Mutating a minibinder against a DUF72 protein

The target is a DUF72 domain-containing protein from Agrobacterium vitis, possibly just one domain of it. The binding site combines strands, loops and helices, mainly near the two ends of its sequence.

Target sequence: MLCQLPPSLSFNGEKIEAAFKTMRDADSGRIVIEVRHKSWTSAEATDLLKTYEIDRVLADPAPVWPLEDFKEAPCYVRLHGKPKIYYSSYKDDDISSFSKLLAPDSWCVFDNTASGAAIENALKMKGLMRDGAVANTF

Starting binder, 77 residues: VKVVPADEMEEPLDEEGIIWALRIYNSDNQLIVDAFIKKEGDDSMLSIFFIDHGDYKISFDEFLELLKEVLKEYKKQ

Here is the predicted structure of the unmutated complex.
């Protein structure tokens, strides 16, 4: 399960725990969360995600959790394009670098659809990927 | 809030690999939740996107209510 929170939704440990319980009760499998409010950089937020076994989405651009915060291969990556978010095409070197971060069962989703680049970028990454990893557009 | 179940939307689903969808709109008919299941080979994943619009911000209580509504419909799958 992927859950992308509203951009304005700040971290509130008491309130968000109800949402995490609801997600965990609904899905015994992998749950990933994409947050866009800077309050989620707190250690409390990361600790609570670990308690509910919810993984973080690696986003590019990364508004909250930069690549350096990921100690292990991310299970879900969302590529929004840069420098022009949703528009810019990724270069072959960028696609190659991201492909090396993936685990065999990782998902990688290109969300740079406004210029039509996402499909071409996803096809390029599929050519680079290991068994079980998923590259698609959204 | 207008809820459109997946079975009412299957005919409009043109994107390959989407096997279920649910969209929720606010009172101004703006899309605030876009949820779907996408199948990639033997794998599938439920994705839930919460969308703000200009001055319309999804409150925490509304977020929890919308999440419960999506997951209620998802459990029927």
């Amino acid at each position: 399960m992927l859950c992308q929170l509203p951009p304005s939704l700040s971290f509130n440990g008491e309130k968000i725990e109800a949402a995490f319980k609801t997600m965990r009760d609904a899905d015994s499998g992998r749950i990933v969360i994409e947050v866009r409010h800077k309050s989620w950089t707190s250690a409390e937020a990361t600790d609570l995600l670990k308690t509910y076994e919810i993984d973080r989405v690696l986003a590019d651009p990364a508004p909250v959790w930069p690549l350096e915060d990921f100690k292990e291969a991310p299970c879900y990556v969302r590529l929004h394009g840069k420098p022009k978010i949703y528009y810019s095409s990724y270069k072959d070197d960028d696609i190659s670098s991201f492909s090396k971060l993936l685990a065999p069962d990782s998902w990688c989703v290109f969300d740079n659809t406004a210029s039509g680049a996402a499909i071409e970028n996803a096809l390029k990454m599929k050519g680079l990927m290991r068994d079980g990893a998923v590259a698609n557009t959204f | 809030v207008k809820v459109v179940p997946a079975d009412e939307m299957e005919e409009p689903l043109d994107e390959e690999g989407i096997i279920w969808a649910l969209r929720i709109y606010n009172s101004d008919n703006q899309l605030i939740v876009d949820a779907f299941i996408k199948k990639e080979g033997d794998d599938s994943m439920l994705s839930i996107f919460f969308i703000d619009h200009g001055d319309y911000k999804i409150s925490f209580d509304e977020f929890l209510e919308l999440l419960k509504e999506v997951l209620k419909e998802y459990k029927k799958q």

All structures and outcomes here are computed predictions, and none has been checked by experiment. Each trial mutates the baseline, meaning the best design so far, and only a predicted gain is carried forward. Mutated residues belong to the binder, and the partners they touch belong to the target.

1. Problem: Loop residue K2 has no steady partner, while D52, in another loop, touches target P7 and hydrogen-bonds to S8. What do K2->P and D52->E do? Solution: They give a predicted gain, and both enter the baseline. P2 rests on target W107 and forms a backbone hydrogen bond with C108, while binder V1 picks up P104 and M129. E52 keeps the old contacts and adds P6. Anchoring the binder's N-terminus may help, though neither mutation is tested alone.

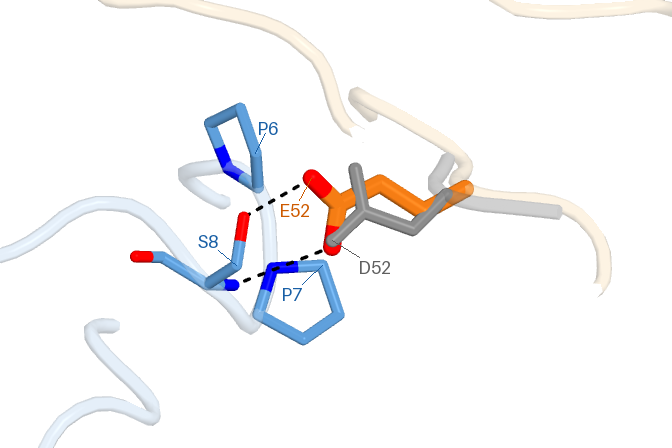
D52->E beside target P6, P7 and S8, with the old side chain gray, the new one orange and target residues blue. Throughout, dashed lines are the polar contacts of just the one model drawn; the text counts only contacts that most of the models share.

2. Problem: P5 in strand 1 lies against target A118 and I119, and S44 in strand 4 grazes W107. How do P5->V and S44->R fare? Solution: The prediction is essentially unchanged. V5 keeps both partners, and R44 still only grazes W107. Valine probably offers much the same small nonpolar surface as proline.

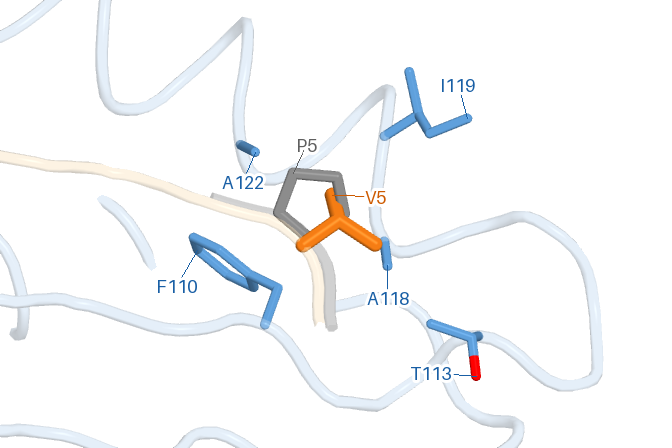
P5->V near target A118, I119 and A122.

3. Problem: V3 in strand 1 nestles among target C108, F110, A122, M125 and K126, and F49 in strand 4 covers L2, Q4 and R78. What follows from V3->I and F49->Q? Solution: A predicted loss follows. I3 merely brushes target F138, Q49 retains only Q4, and binder P5 leaves A118 and I119. Losing the broad aromatic face at position 49 may be costly, but the loosening of strand 1 confounds that reading.

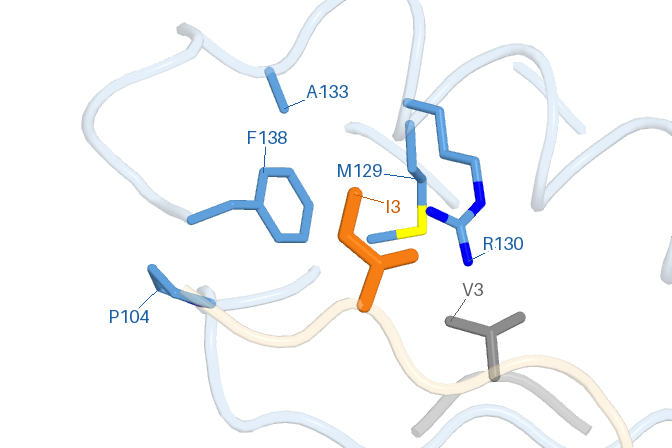
V3->I near target P104, M129 and F138, with the old binder laid onto the new pose.

4. Problem: E40 in strand 3 touches target W107, while E52 meets P6 and P7 and hydrogen-bonds to S8. What is the effect of E40->K with E52->M? Solution: The result is a predicted loss. The pose shifts, K40 finds no steady partner, and M52 keeps the prolines but drops the S8 bonds. Methionine cannot replace a carboxylate's hydrogen bonding, which plausibly contributes.

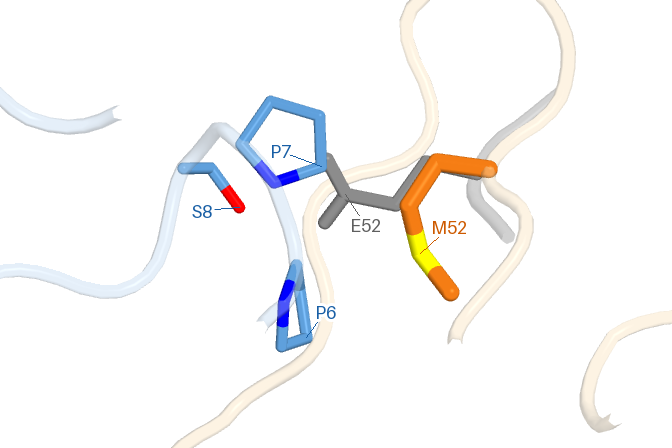
E52->M beside target P6, P7 and S8.

5. Problem: F50 in strand 4 sits on target C3 and P6, its backbone bonded to Q4 and R36. L64 in the binder's helix meets A18 and A19. What happens with F50->Y and L64->R? Solution: The predicted loss is large. No reliable pose emerges, so the new contacts are unknown. A long, charged arginine may suit the two alanines poorly, although this pair cannot establish that.

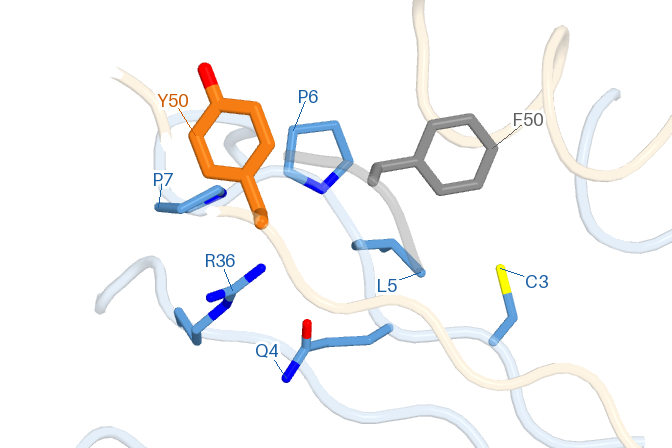
F50->Y near target C3, P6 and R36, with the variant laid onto the earlier design's pose.

6. Problem: K38 in strand 3 skims target W107, and F60 in the helix touches L9, K15 and I16. What do K38->Y and F60->W bring? Solution: They bring a predicted gain and join the baseline. Y38 settles against W107. W60 keeps the old partners, adds N12 and W40, and hydrogen-bonds to the S10 backbone. Broader aromatic packing probably helps, but either mutation could be responsible.

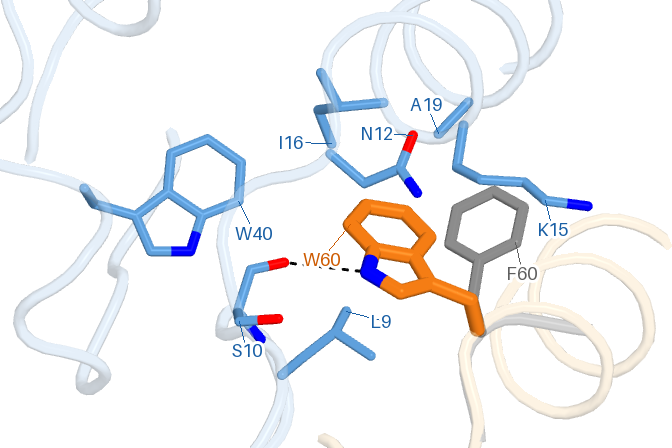
F60->W among target L9, S10, N12, K15, I16 and W40.

7. Problem: P5 now touches target A118, I119 and A122, and F50 still sits on C3 and P6. How do P5->K and F50->Y compare with the baseline? Solution: They come out about level and are not kept. K5 has no steady contact, while Y50 preserves the backbone bonds and adds target L5. Tyrosine appears tolerable, which points toward L64->R as the trouble in trial 5.

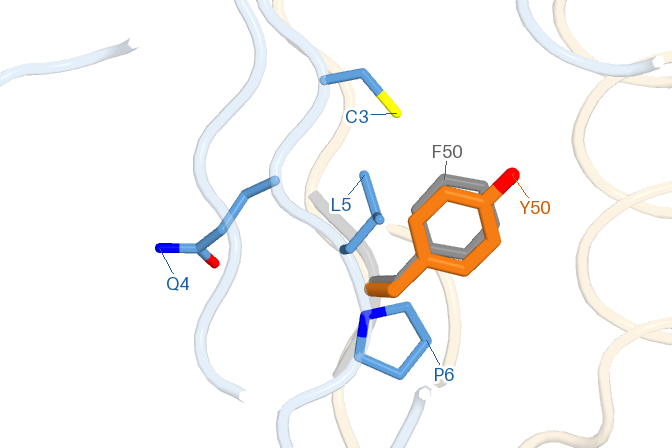
F50->Y beside target C3, Q4, L5 and P6.

8. Problem: V4 in strand 1 pairs its backbone with target C108 and F110, and M45 in strand 4 touches M1, Y76 and W107. E52 bonds to S8, and L64 meets K15, A18 and A19. What comes of V4->W, M45->F, E52->I and L64->V? Solution: Together they cause a large predicted loss. W4 keeps the pairing and F45 adds target L2, but I52 loses the S8 bonds and V64 only brushes K15. The last two changes are plausible causes, especially as valine is shorter than leucine and less suited to helices.

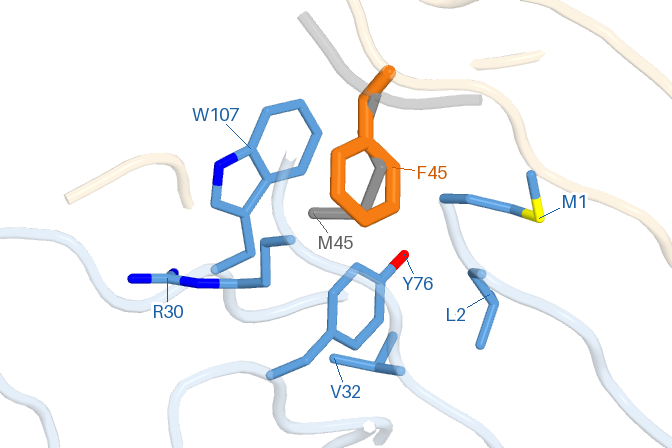
M45->F near target M1, L2, Y76 and W107.

9. Problem: S44 grazes target W107, while W60 touches L9, N12, K15, I16 and W40 and bonds to S10. What do S44->R and W60->F do? Solution: Neither gain nor loss is predicted. R44 stays peripheral, and F60 contacts L9, K15, I16 and A19. Either aromatic ring seems adequate, hinting that Y38 matters in trial 6.

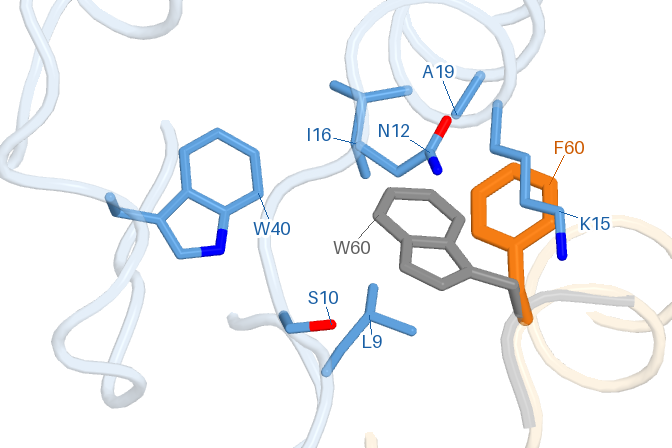
W60->F among target L9, K15, I16, A19 and W40.

10. Problem: I48 in strand 4 makes backbone bonds with target L2 and Q4, and L64 rests on K15, A18 and A19. How does the design respond to I48->T and L64->I? Solution: It suffers a large predicted loss. The binder cannot be placed with confidence, so contacts offer no explanation. Threonine may weaken nonpolar packing around the strand, or isoleucine, branched near the backbone, may fit the helix poorly.

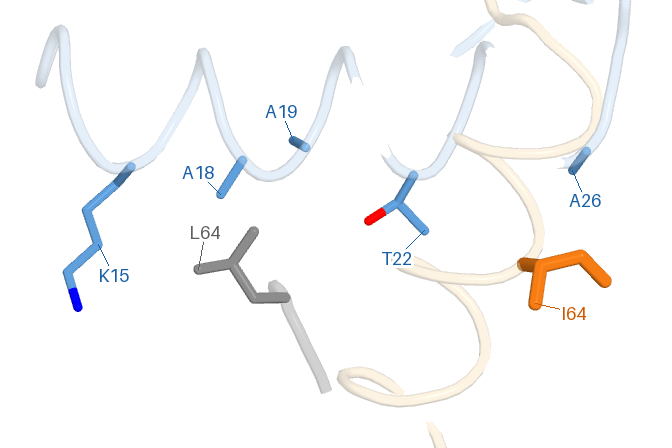
L64->I near target K15, A18 and A19, with the variant laid onto the earlier design's pose.

11. Problem: L46 in strand 4 touches target M1 and pairs with L2, while L71 in the helix meets M1, T22, M23 and A26. What results from L46->G and L71->A? Solution: A large loss is predicted, and the modelled placement becomes uncertain. Removing two leucines probably hollows out the packing around target M1, and glycine may also loosen the strand.

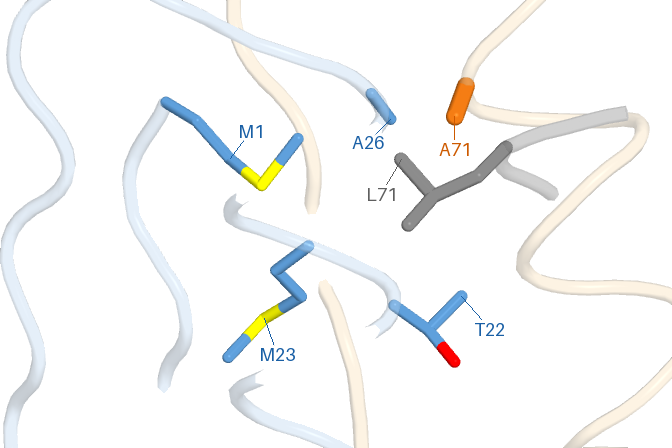
L71->A near target M1, T22, M23 and A26.

12. Problem: V4 pairs with target C108 and F110, and the F50 ring covers C3 and P6. Where do V4->Q and F50->L lead? Solution: They lead to a large predicted loss. Both keep their strand pairing, but L50 loses C3 and the R36 bond. Position 50 may need a ring to fill its space, though Q4 on the binder could share the blame.

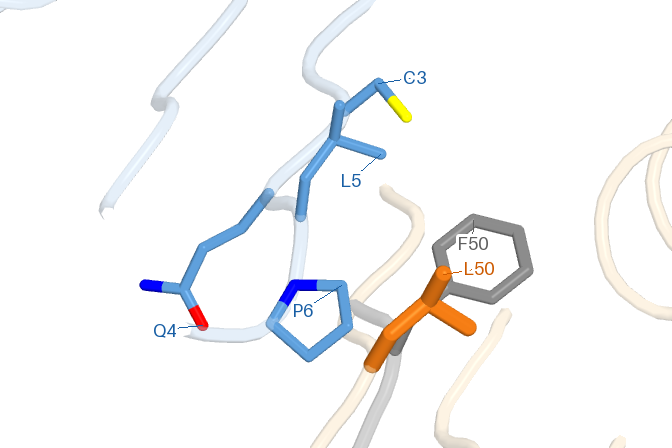
F50->L beside target C3, Q4, L5 and P6.

13. Problem: V3 touches target F110, A122, M125 and K126, and A6, also in strand 1, pairs with F110 and touches D111. Loop residue E10 lacks a steady partner, and S44 grazes W107. What do V3->I, A6->T, E10->G and S44->R produce? Solution: A predicted gain takes all four into the baseline. I3 packs against the same residues, T6 adds hydrogen bonds to D111 and the F110 backbone, G10 brushes D111, and R44 remains peripheral. The added bonds or a more flexible loop might help, but no mutation is isolated.

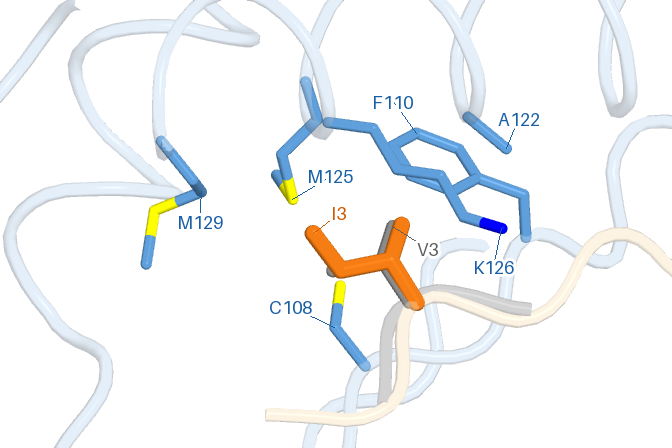
V3->I among target F110, A122, M125 and K126.

14. Problem: Y38 leans on target W107, and W60 lies among L9, N12, K15, I16 and W40. What happens with Y38->K and W60->P? Solution: This pair gives a predicted loss. K38 still reaches W107, but P60 holds only L9 and K15 and lacks the S10 bond. Proline likely fills this space poorly and may disturb the helix, while removing the tyrosine may add to the cost.

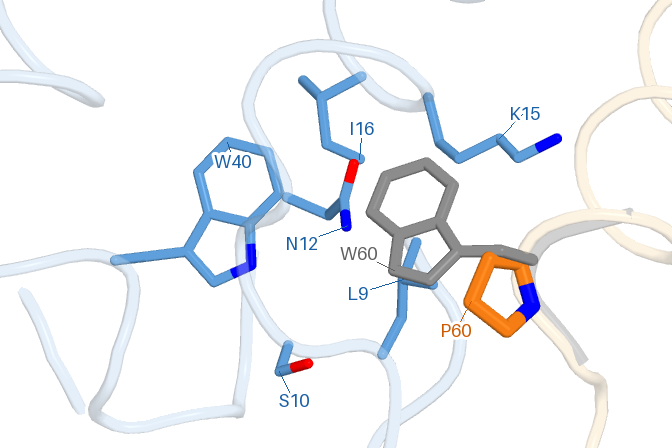
W60->P among target L9, S10, K15, I16 and W40.

15. Problem: F50 covers target C3 and P6, and L67 in the helix contacts A19 and M23. How do F50->A and L67->A fare? Solution: The prediction shows a large loss. A50 keeps P6 and the Q4 pairing but gives up C3 and R36, and A67 has no steady partner. Methyl groups are probably too small to bridge to this nonpolar surface.

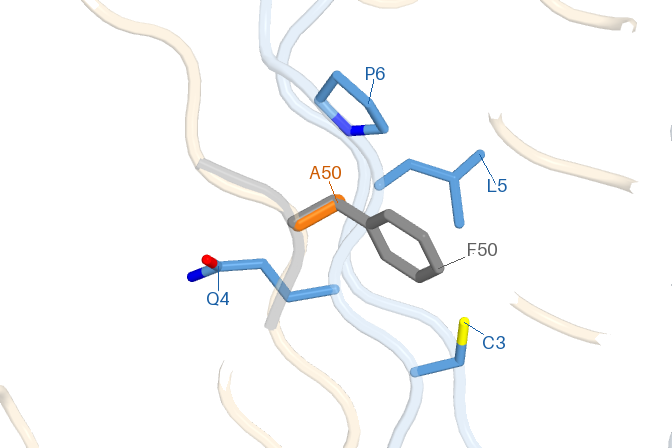
F50->A beside target C3, Q4, L5 and P6.

16. Problem: Terminal V1 touches target L102 and P104, with a backbone bond to P104, and L46 touches M1 and pairs with L2. What is the effect of V1->A and L46->F? Solution: Little changes in the prediction, so the baseline stays. A1 retains only the backbone bond, and F46 reproduces leucine's contacts. The first side chain seems dispensable, and position 46 appears to accept another bulky nonpolar residue.

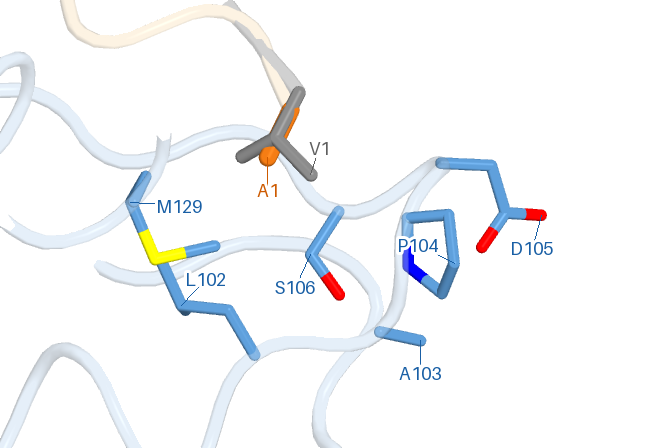
V1->A near target L102, P104 and M129.

17. Problem: I3 sits among target F110, A122, M125 and K126, and T6 hydrogen-bonds to F110 and D111. What follows from I3->V and T6->A? Solution: The predicted result is about even, and the baseline stands. V3 keeps the same partners, while A6 keeps the F110 pairing, loses threonine's extra bonds and gains a backbone bond to T113. The gain in trial 13 may therefore owe something to E10->G, perhaps with S44->R, though their slight contacts do not explain it.

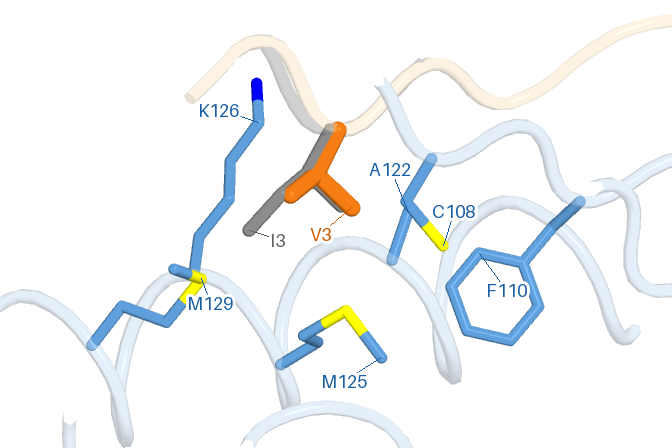
I3->V among target F110, A122, M125 and K126.

The best design comes from trial 13 and represents a large predicted gain over the start, with a confidently modelled interface. It carries K2->P, V3->I, A6->T, E10->G, K38->Y, S44->R, D52->E and F60->W.

Final sequence: VPIVPTDEMGEPLDEEGIIWALRIYNSDNQLIVDAFIYKEGDDRMLSIFFIEHGDYKISWDEFLELLKEVLKEYKKQ

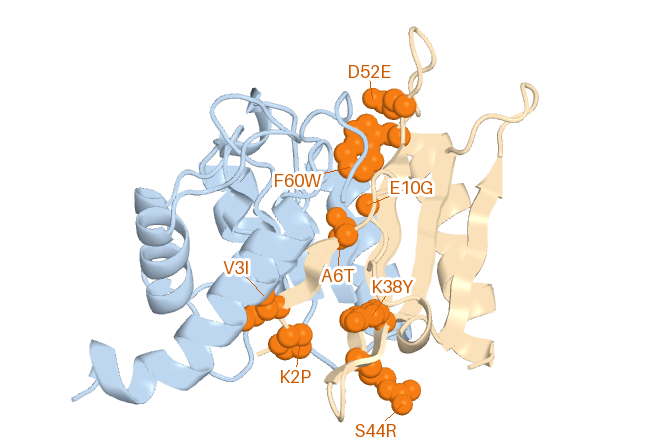
The whole final complex, with the target pale blue, the binder pale orange and side chains that differ from the start as orange spheres.

The predictions favor a binder that pairs its backbone with two target strands: binder positions 2, 4 and 6 with target C108 and F110, and positions 46, 48 and 50 with target L2 and Q4. Around this frame, they favor valine or isoleucine at binder position 3, a bulky nonpolar residue at 46, and aromatic rings at 50 and 60, probably also at 38 and 49. An acidic residue at 52 suits target S8, and leucines at 64, 67 and 71 suit the target helix bearing A19 and M23. Binder positions 1, 5 and 44 look more permissive.

Because the mutations come in groups, these preferences are inferences. The predictions argue against trimming the large nonpolar side chains, removing the hydrogen bonds at binder position 52 or putting proline at 60, and every trial that replaces binder L64 ends in a large predicted loss.